The target is a bacterial peptidase C51 domain-containing protein.

Target sequence: MSQPYIKVLNRTDPNRCNCVKYARSKVSSLPYGLWTLWSKKRSINSQKPKKYSVAIMNVGFWGHVGFVKKVGSNHLTIREANYKSCTITERHDTAKALKIIGYYAK

Starting binder: NSEAEFLALLRQLADMATRGASESEQEAVSQRLERLLNSNPRLQRAFEAANEGNFFYGGDGSPESFRRFYRRLRRAVRRLSQ

The two are predicted to dock like this:
């Protein structure tokens, strides 16, 4: 069973301060208008994790999104903007620990 | 105007966060905020400016984190009118 981690990938990405813009830079079909948790939830079209999809996370009224880089048997690798202030990070953990409630897959 | 309506909705959100409003109430306010954001690029820019570097404080669900984000967003929206 792999260990959870978080690591900084870079602080230079032009979208580093906006989780939705960063995710859309990786998954260009991500719908516009993702302002709150509820609009982000409406973009969910899959409950199954998929490599190169967008994970939607329940982290309060505004919500959060991240890019799914890798899908393991029990863990996901997520790349995301602004989880750490204006920084691109990678997290590796279970969907539950990452607070994922669904995915947008192209 | 839509900026004044947006600020009133943000005040409502702050009050709701303090009293622990239901998910249904939060959803209703979110839909109204989203309609304004979708139709108003100035509000979109203010939202993006306030959101910069603020996820962890606005995203953890605590009343304090929400109030910090609310104040930043309110300030950003008021700047649009000046």
């Amino acid at each position: 069973m792999s260990q959870p981690y978080i690591k900084v990938l870079n602080r230079t990405d032009p979208n580093r301060c906006n989780c939705v813009k960063y995710a859309r830079s990786k998954v260009s079909s991500l719908p516009y208008g993702l302002w709150t948790l509820w609009s982000k939830k409406r973009s969910i079209n899959s409950q199954k994790p998929k490599k190169y999809s967008v994970a939607i996370m329940n982290v309060g009224f505004w919500g959060h999104v991240g890019f799914v880089k890798k899908v393991g048997s029990n863990h996901l690798t997520i790349r995301e903007a602004n989880y750490k202030s204006c920084t691109i990070t990678e997290r590796h953990d279970t969907a539950k620990a990452l607070k994922i409630i669904g995915y947008y897959a192209k | 105007n839509s900026e004044a309506e947006f600020l009133a909705l943000l005040r409502q959100l702050a009050d709701m966060a303090t009293r622990g409003a239901s998910e249904s109430e939060q959803e209703a306010v979110s839909q109204r905020l989203e309609r304004l954001l979708n139709s108003n690029p100035r509000l979109q820019r203010a939202f993006e400016a306030a959101n910069e570097g603020n996820f962890f404080y606005g995203g953890d669900g605590s009343p304090e984190s929400f109030r910090r984000f609310y104040r930043r967003l309110r300030r950003a929206v008021r700047r649009l009118s000046q």

Nothing here is measured in an experiment; all structures and binding effects are computational predictions.

## Step 1: A14L/G59Q

If we introduce A14L/G59Q, should we expect the binder to improve? No, expect no meaningful change. Binder position 14, in helix 1, has no steady target contact with either side chain, and loop position 59 only grazes the target's V59 before and after. The starting design remains the baseline, the best design so far, on which each step builds.

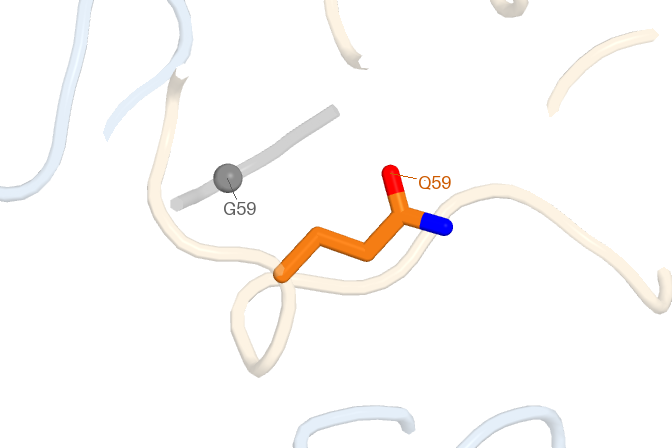
G59Q with the old binder laid onto the new pose, old side chain gray and new orange; target residues, blue in the close-ups, are too distant to be drawn here. These views use one predicted model apiece and draw its polar contacts as dashes; the text counts only contacts that most of the models share.

## Step 2: Q26N/G53A

If we swap in Q26N/G53A, does the binder hold onto the target any differently? Not really, the prediction says. Shortening Q26 in helix 2 gives up its packing against the target's W38 and F61, and the loop alanine loses glycine's backbone hydrogen bonds to the target's N82 and S85. New contacts from the binder's Q31 and E34 to W38 may compensate.

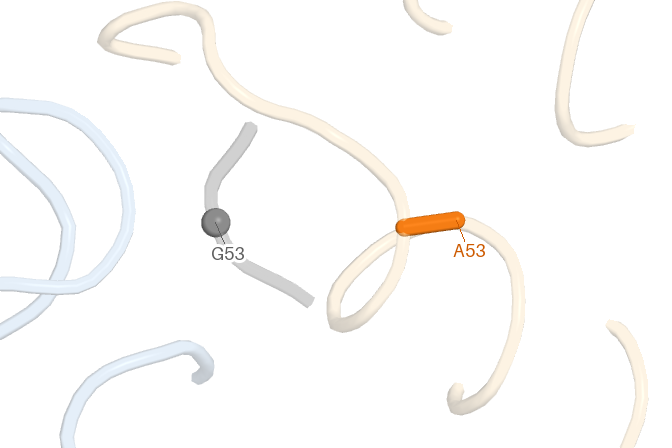
G53A with the old binder laid onto the new pose, and no target residue near enough to draw.

## Step 3: E52R

Would E52R tighten or loosen the predicted grip? Neither, likely. The loop glutamate rests against the target's C17 and C86, while arginine leaves them and sits near the target's like-charged R16. That looks unfavorable, yet the design appears to tolerate it.

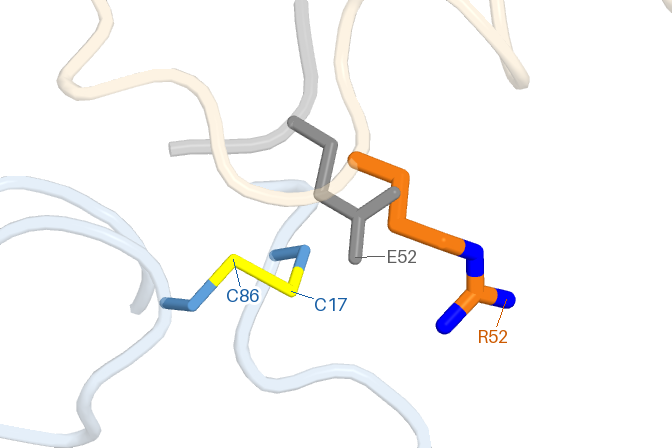
E52R with the target's C17 and C86.

## Step 4: E34Y

Should we expect E34Y to improve the binder? No, expect a steep decline. In helix 2, E34 packs against the target's W35, T36 and S39, hydrogen-bonds to the last two and forms a salt bridge with R42. Tyrosine yields no reliable pose, plausibly because a bulky ring cannot fit this polar network.

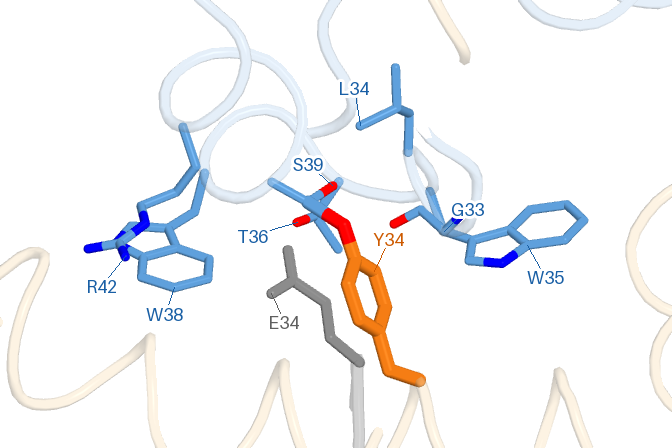
E34Y with the target's W35, T36, S39, R42 and neighbors.

## Step 5: L37W

Does the L37W variant hold on any differently? Yes, it is predicted to hold far less well. L37, a turn further along helix 2, lies against the target's W35. With tryptophan the binder cannot be placed with confidence, which suggests too little room for a second indole.

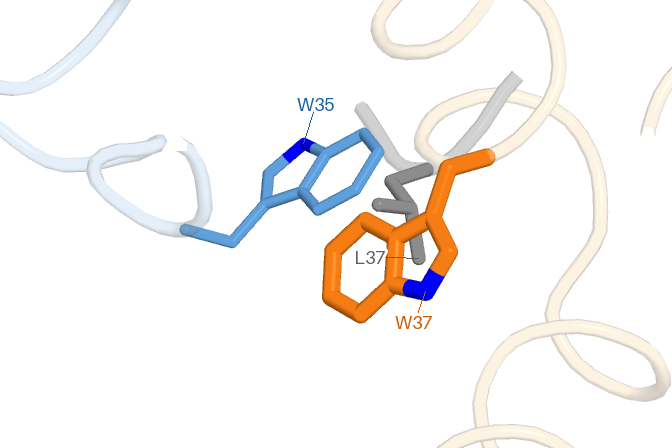
L37W with the target's W35.

## Step 6: L33F/E48Y

Would L33F/E48Y tighten or loosen the grip? Loosen it, by prediction. Binder position 33, in helix 2, moves from the target's F61 to W62. In helix 3, E48 trades its salt bridge with the target's K21 for tyrosine packing against K21 and W35, and the binder's E34 also loses its salt bridge. Either change could be responsible.

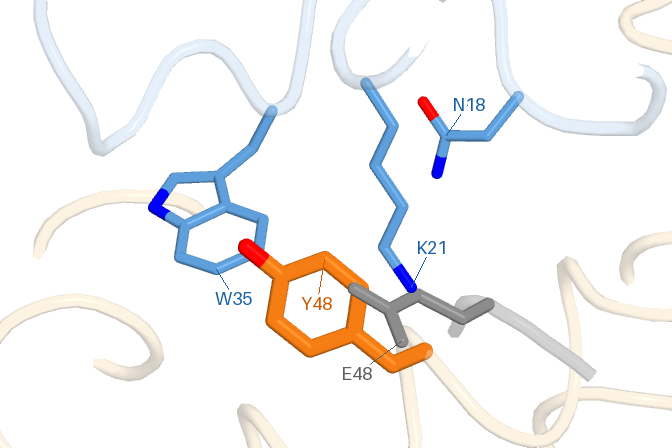
E48Y with the target's N18, K21 and W35.

## Step 7: L37F

If we introduce L37F, should we expect an improvement? No, expect a large decline. Phenylalanine is smaller than tryptophan, but it too leaves the pose uncertain. Together, the two results suggest that the space beside the target's W35 suits a branched leucine better than an aromatic ring.

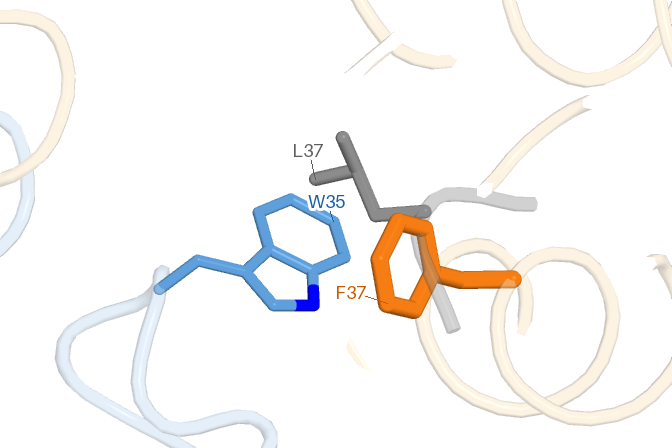
L37F with the target's W35.

## Step 8: Q31R

With Q31R, does the binder hold on any differently? Yes, it is predicted to hold on better. Q31 in helix 2 only brushes the target's R42, and arginine has no steady contact, so direct interactions do not explain the gain. It may be indirect: the binder's L10, Y57 and F66 now pack against the target's W62, V59 and F61, respectively. Q31R joins the baseline.

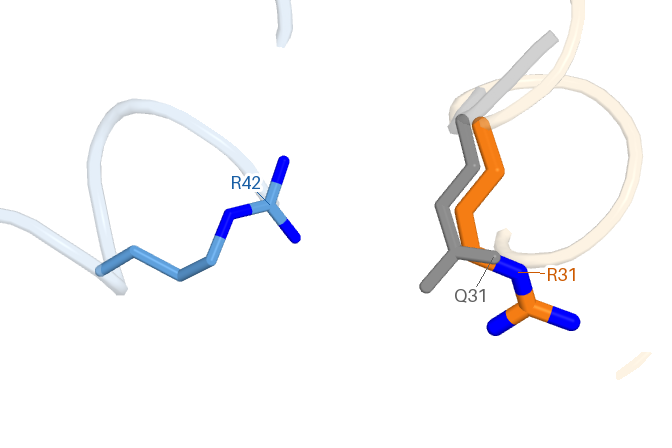
Q31R with the target's R42.

## Step 9: V29F/F56Y

Would V29F/F56Y tighten or loosen the grip? The prediction is a looser one. Phenylalanine at binder position 29, in helix 2, turns a glancing touch on the target's F61 into packing, and loop position 56 stays against the target's Y83. However, the binder's L10 leaves W62. Added bulk may disturb neighboring contacts, though neither change is isolated.

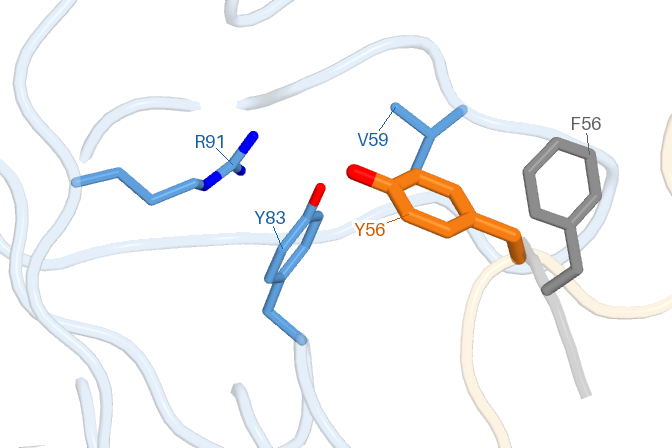
F56Y with the target's V59, Y83 and R91, the old binder laid onto the new pose.

## Step 10: L33F

Should we expect L33F alone to improve the binder? No, expect a decline. In this baseline, L33 touches both F61 and W62 of the target. Phenylalanine keeps only W62, and the binder's L10 loses that tryptophan. Leucine seems the better shape for the two rings, so L33F may also have contributed in step 6.

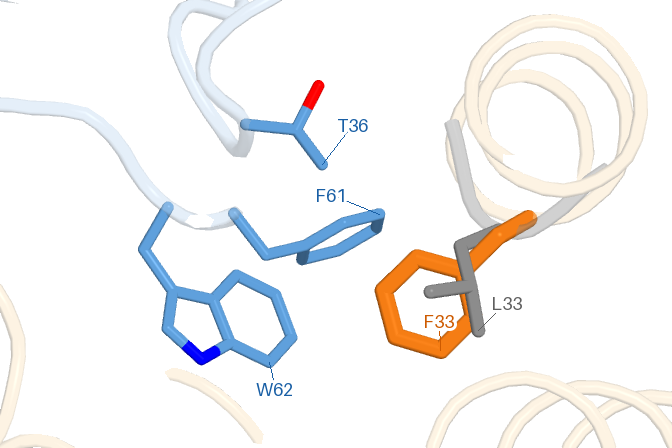
L33F with the target's T36, F61 and W62.

## Step 11: F47L

If we swap in F47L, does the hold change? Not really; it is modelled as about the same. Leucine in helix 3 reaches the target's W35 and W62 just as phenylalanine does. This position appears to need a nonpolar side chain more than a ring. The baseline keeps F47.

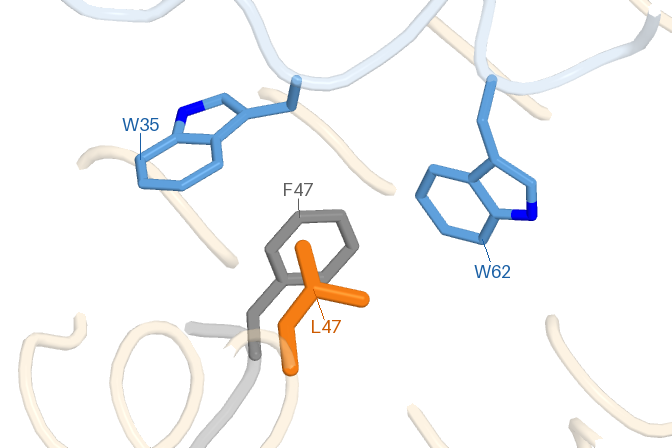
F47L with the target's W35 and W62.

## Step 12: N51H

Would N51H tighten or loosen the predicted grip? Probably neither. N51 in helix 3 skims the target's C17, N18 and N82, while histidine settles against N18. Elsewhere, the binder's Y57 and F66 lose the target's V59 and F61, perhaps cancelling any gain.

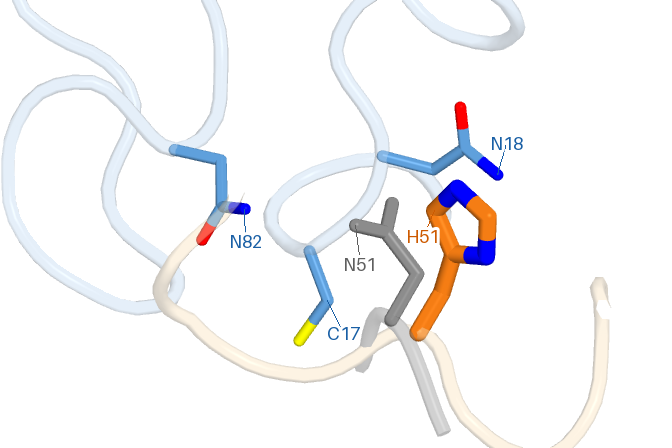
N51H with the target's C17, N18 and N82.

## Step 13: Q44M/F69D

If we introduce Q44M/F69D, should we expect a better binder? No, expect a worse one. Methionine in helix 3 keeps glutamine's contact with the target's W35, but aspartate in helix 4 loses phenylalanine's packing against the target's W62. Putting a charge beside that ring is the likelier cause, although the two changes are not separated.

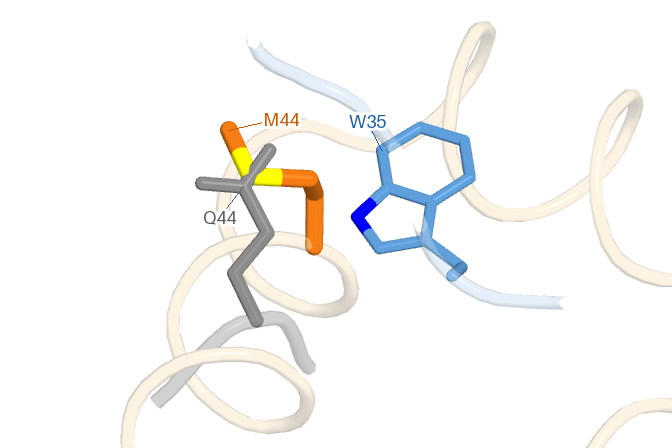
Q44M with the target's W35.

## Step 14: E34D/Y57L

Does the E34D/Y57L variant hold on any differently? Not really, as computed. The shorter aspartate keeps hydrogen bonds to the target's T36 and S39 but loses the R42 salt bridge, suggesting that bridge is dispensable. Loop position 57 exchanges the target's V59, H64 and Y83 for W62, which could mask a cost. Neither change is kept.

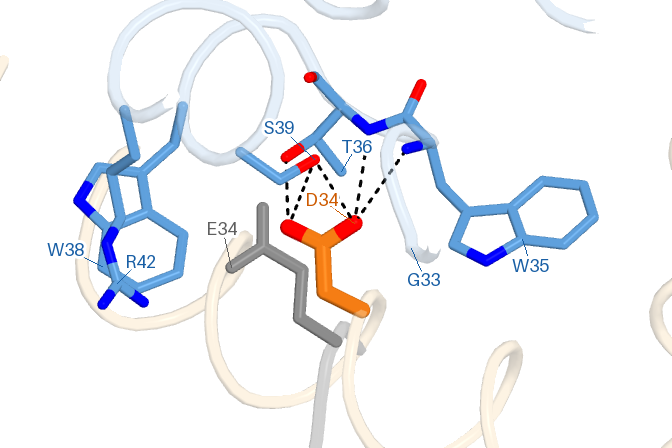
E34D with the target's T36, S39, R42 and neighbors.

## Step 15: L13Y/E34Q

Would L13Y/E34Q tighten or loosen the grip? It is expected to loosen it. Tyrosine in helix 1 still meets the target's F61, and glutamine still hydrogen-bonds to the target's T36 and S39, but the R42 salt bridge goes and the pose shifts. Since aspartate also loses that bridge without an overall decline, the missing charge itself or the larger residue at 13 may matter more.

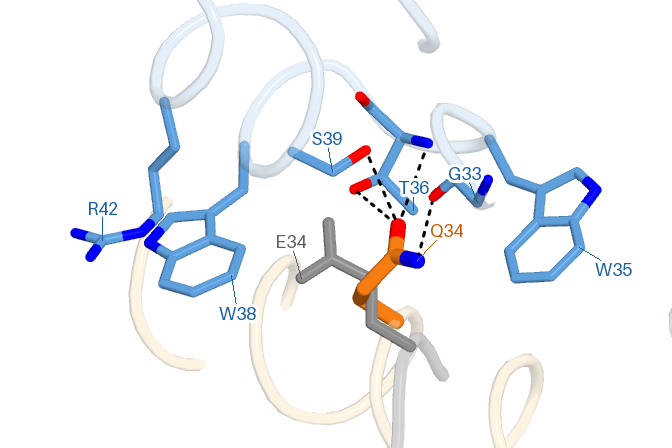
E34Q with the target's T36, S39, R42 and neighbors.

## Step 16: F56M

Should we expect an improvement from F56M? No, expect much the same. The loop phenylalanine packs against the target's Y83, whereas methionine only lightly touches it, G63 and N82. That ring-to-ring contact seems to contribute little.

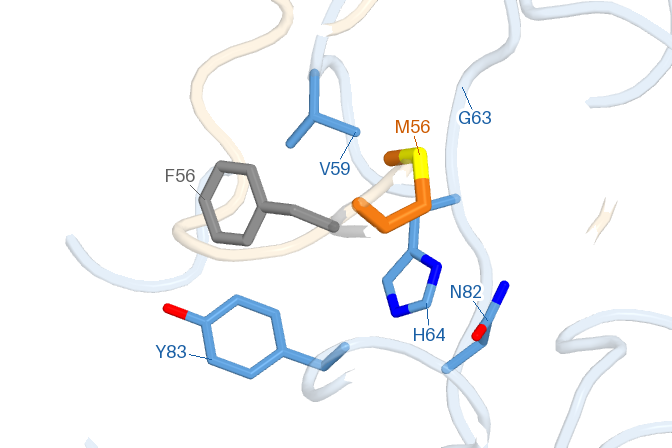
F56M with the target's G63, N82, Y83 and neighbors.

## Step 17: E27D

If we swap in E27D, does the binder hold on any differently? Yes, its predicted hold weakens. Both acids touch the target's W38 from helix 2, but with aspartate the binder's Q26 loses W38 and its L10 loses the target's W62. The longer glutamate may seat the helix better, though the local contact alone does not explain the decline.

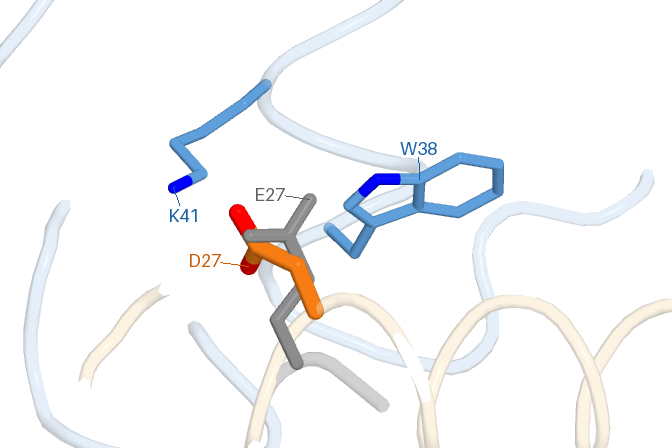
E27D with the target's W38 and K41.

## Step 18: L10Q/F47M

Would L10Q/F47M tighten or loosen the grip? Tighten it, by prediction. Glutamine in helix 1 stays against the target's W62, and methionine in helix 3 still spans W35 and W62. The binder's E34 and N51 gain hydrogen bonds to the target's backbone at T36 and C17, while E34 gives up some contact with S39. Flexible side chains may fit the tryptophans better, but neither change can be credited alone. Both enter the baseline.

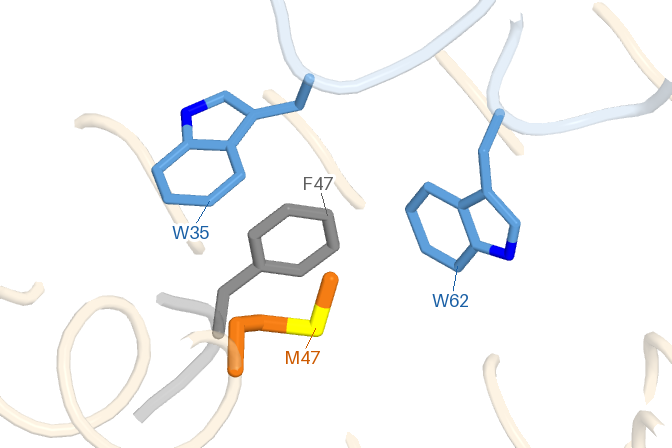
F47M with the target's W35 and W62.

## Step 19: S30L

If we introduce S30L, should we expect the binder to improve? No, expect a sharp decline. S30 in helix 2 nestles among the target's T36, W38 and F61. Leucine loses W38, while the binder's Q26 also leaves W38 and its L33 leaves F61. The larger side chain probably wedges the helix away.

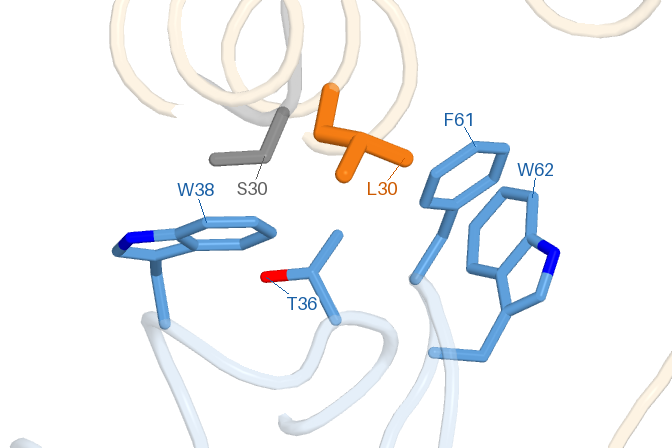
S30L with the target's T36, W38, F61 and W62.

## What the target wants

The best design overall comes from step 18 and carries L10Q/Q31R/F47M.

Final binder: NSEAEFLALQRQLADMATRGASESEQEAVSRRLERLLNSNPRLQRAMEAANEGNFFYGGDGSPESFRRFYRRLRRAVRRLSQ

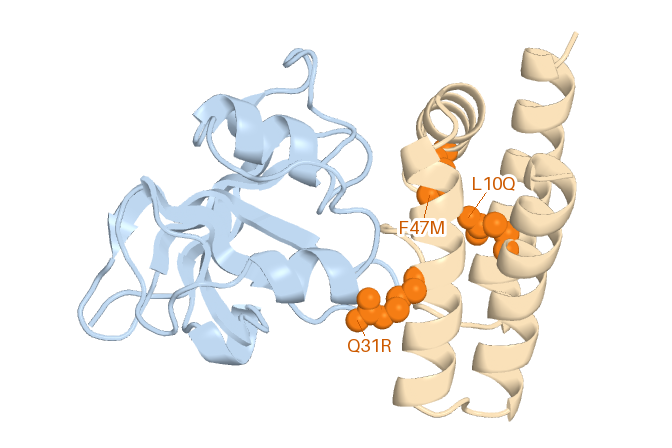
The final complex, with the target pale blue, the binder pale orange and side chains that differ from the start as orange spheres.

The predictions favor a binder that fits closely around the target's W35, W38, F61 and W62, with helix 2 carrying much of the interface. On the binder, they favor a small residue at 30, leucine at 33 and 37, and glutamate over aspartate at 27. Position 34 does best with an acid that hydrogen-bonds to the target's T36 and S39.

Binder position 47 accepts several nonpolar side chains between the target's W35 and W62, and methionine there is favored together with glutamine at 10. Arginine at 31 is preferred for reasons its own contacts leave unclear. Keeping L13, E48 and F69 is prudent, although each is replaced only in a pair of changes. The binder's loop after helix 3 is more forgiving.

Above all, the predictions argue against added bulk on the contact face of helix 2: leucine at 30 and aromatic rings at 34 or 37 bring the largest losses in expected binding.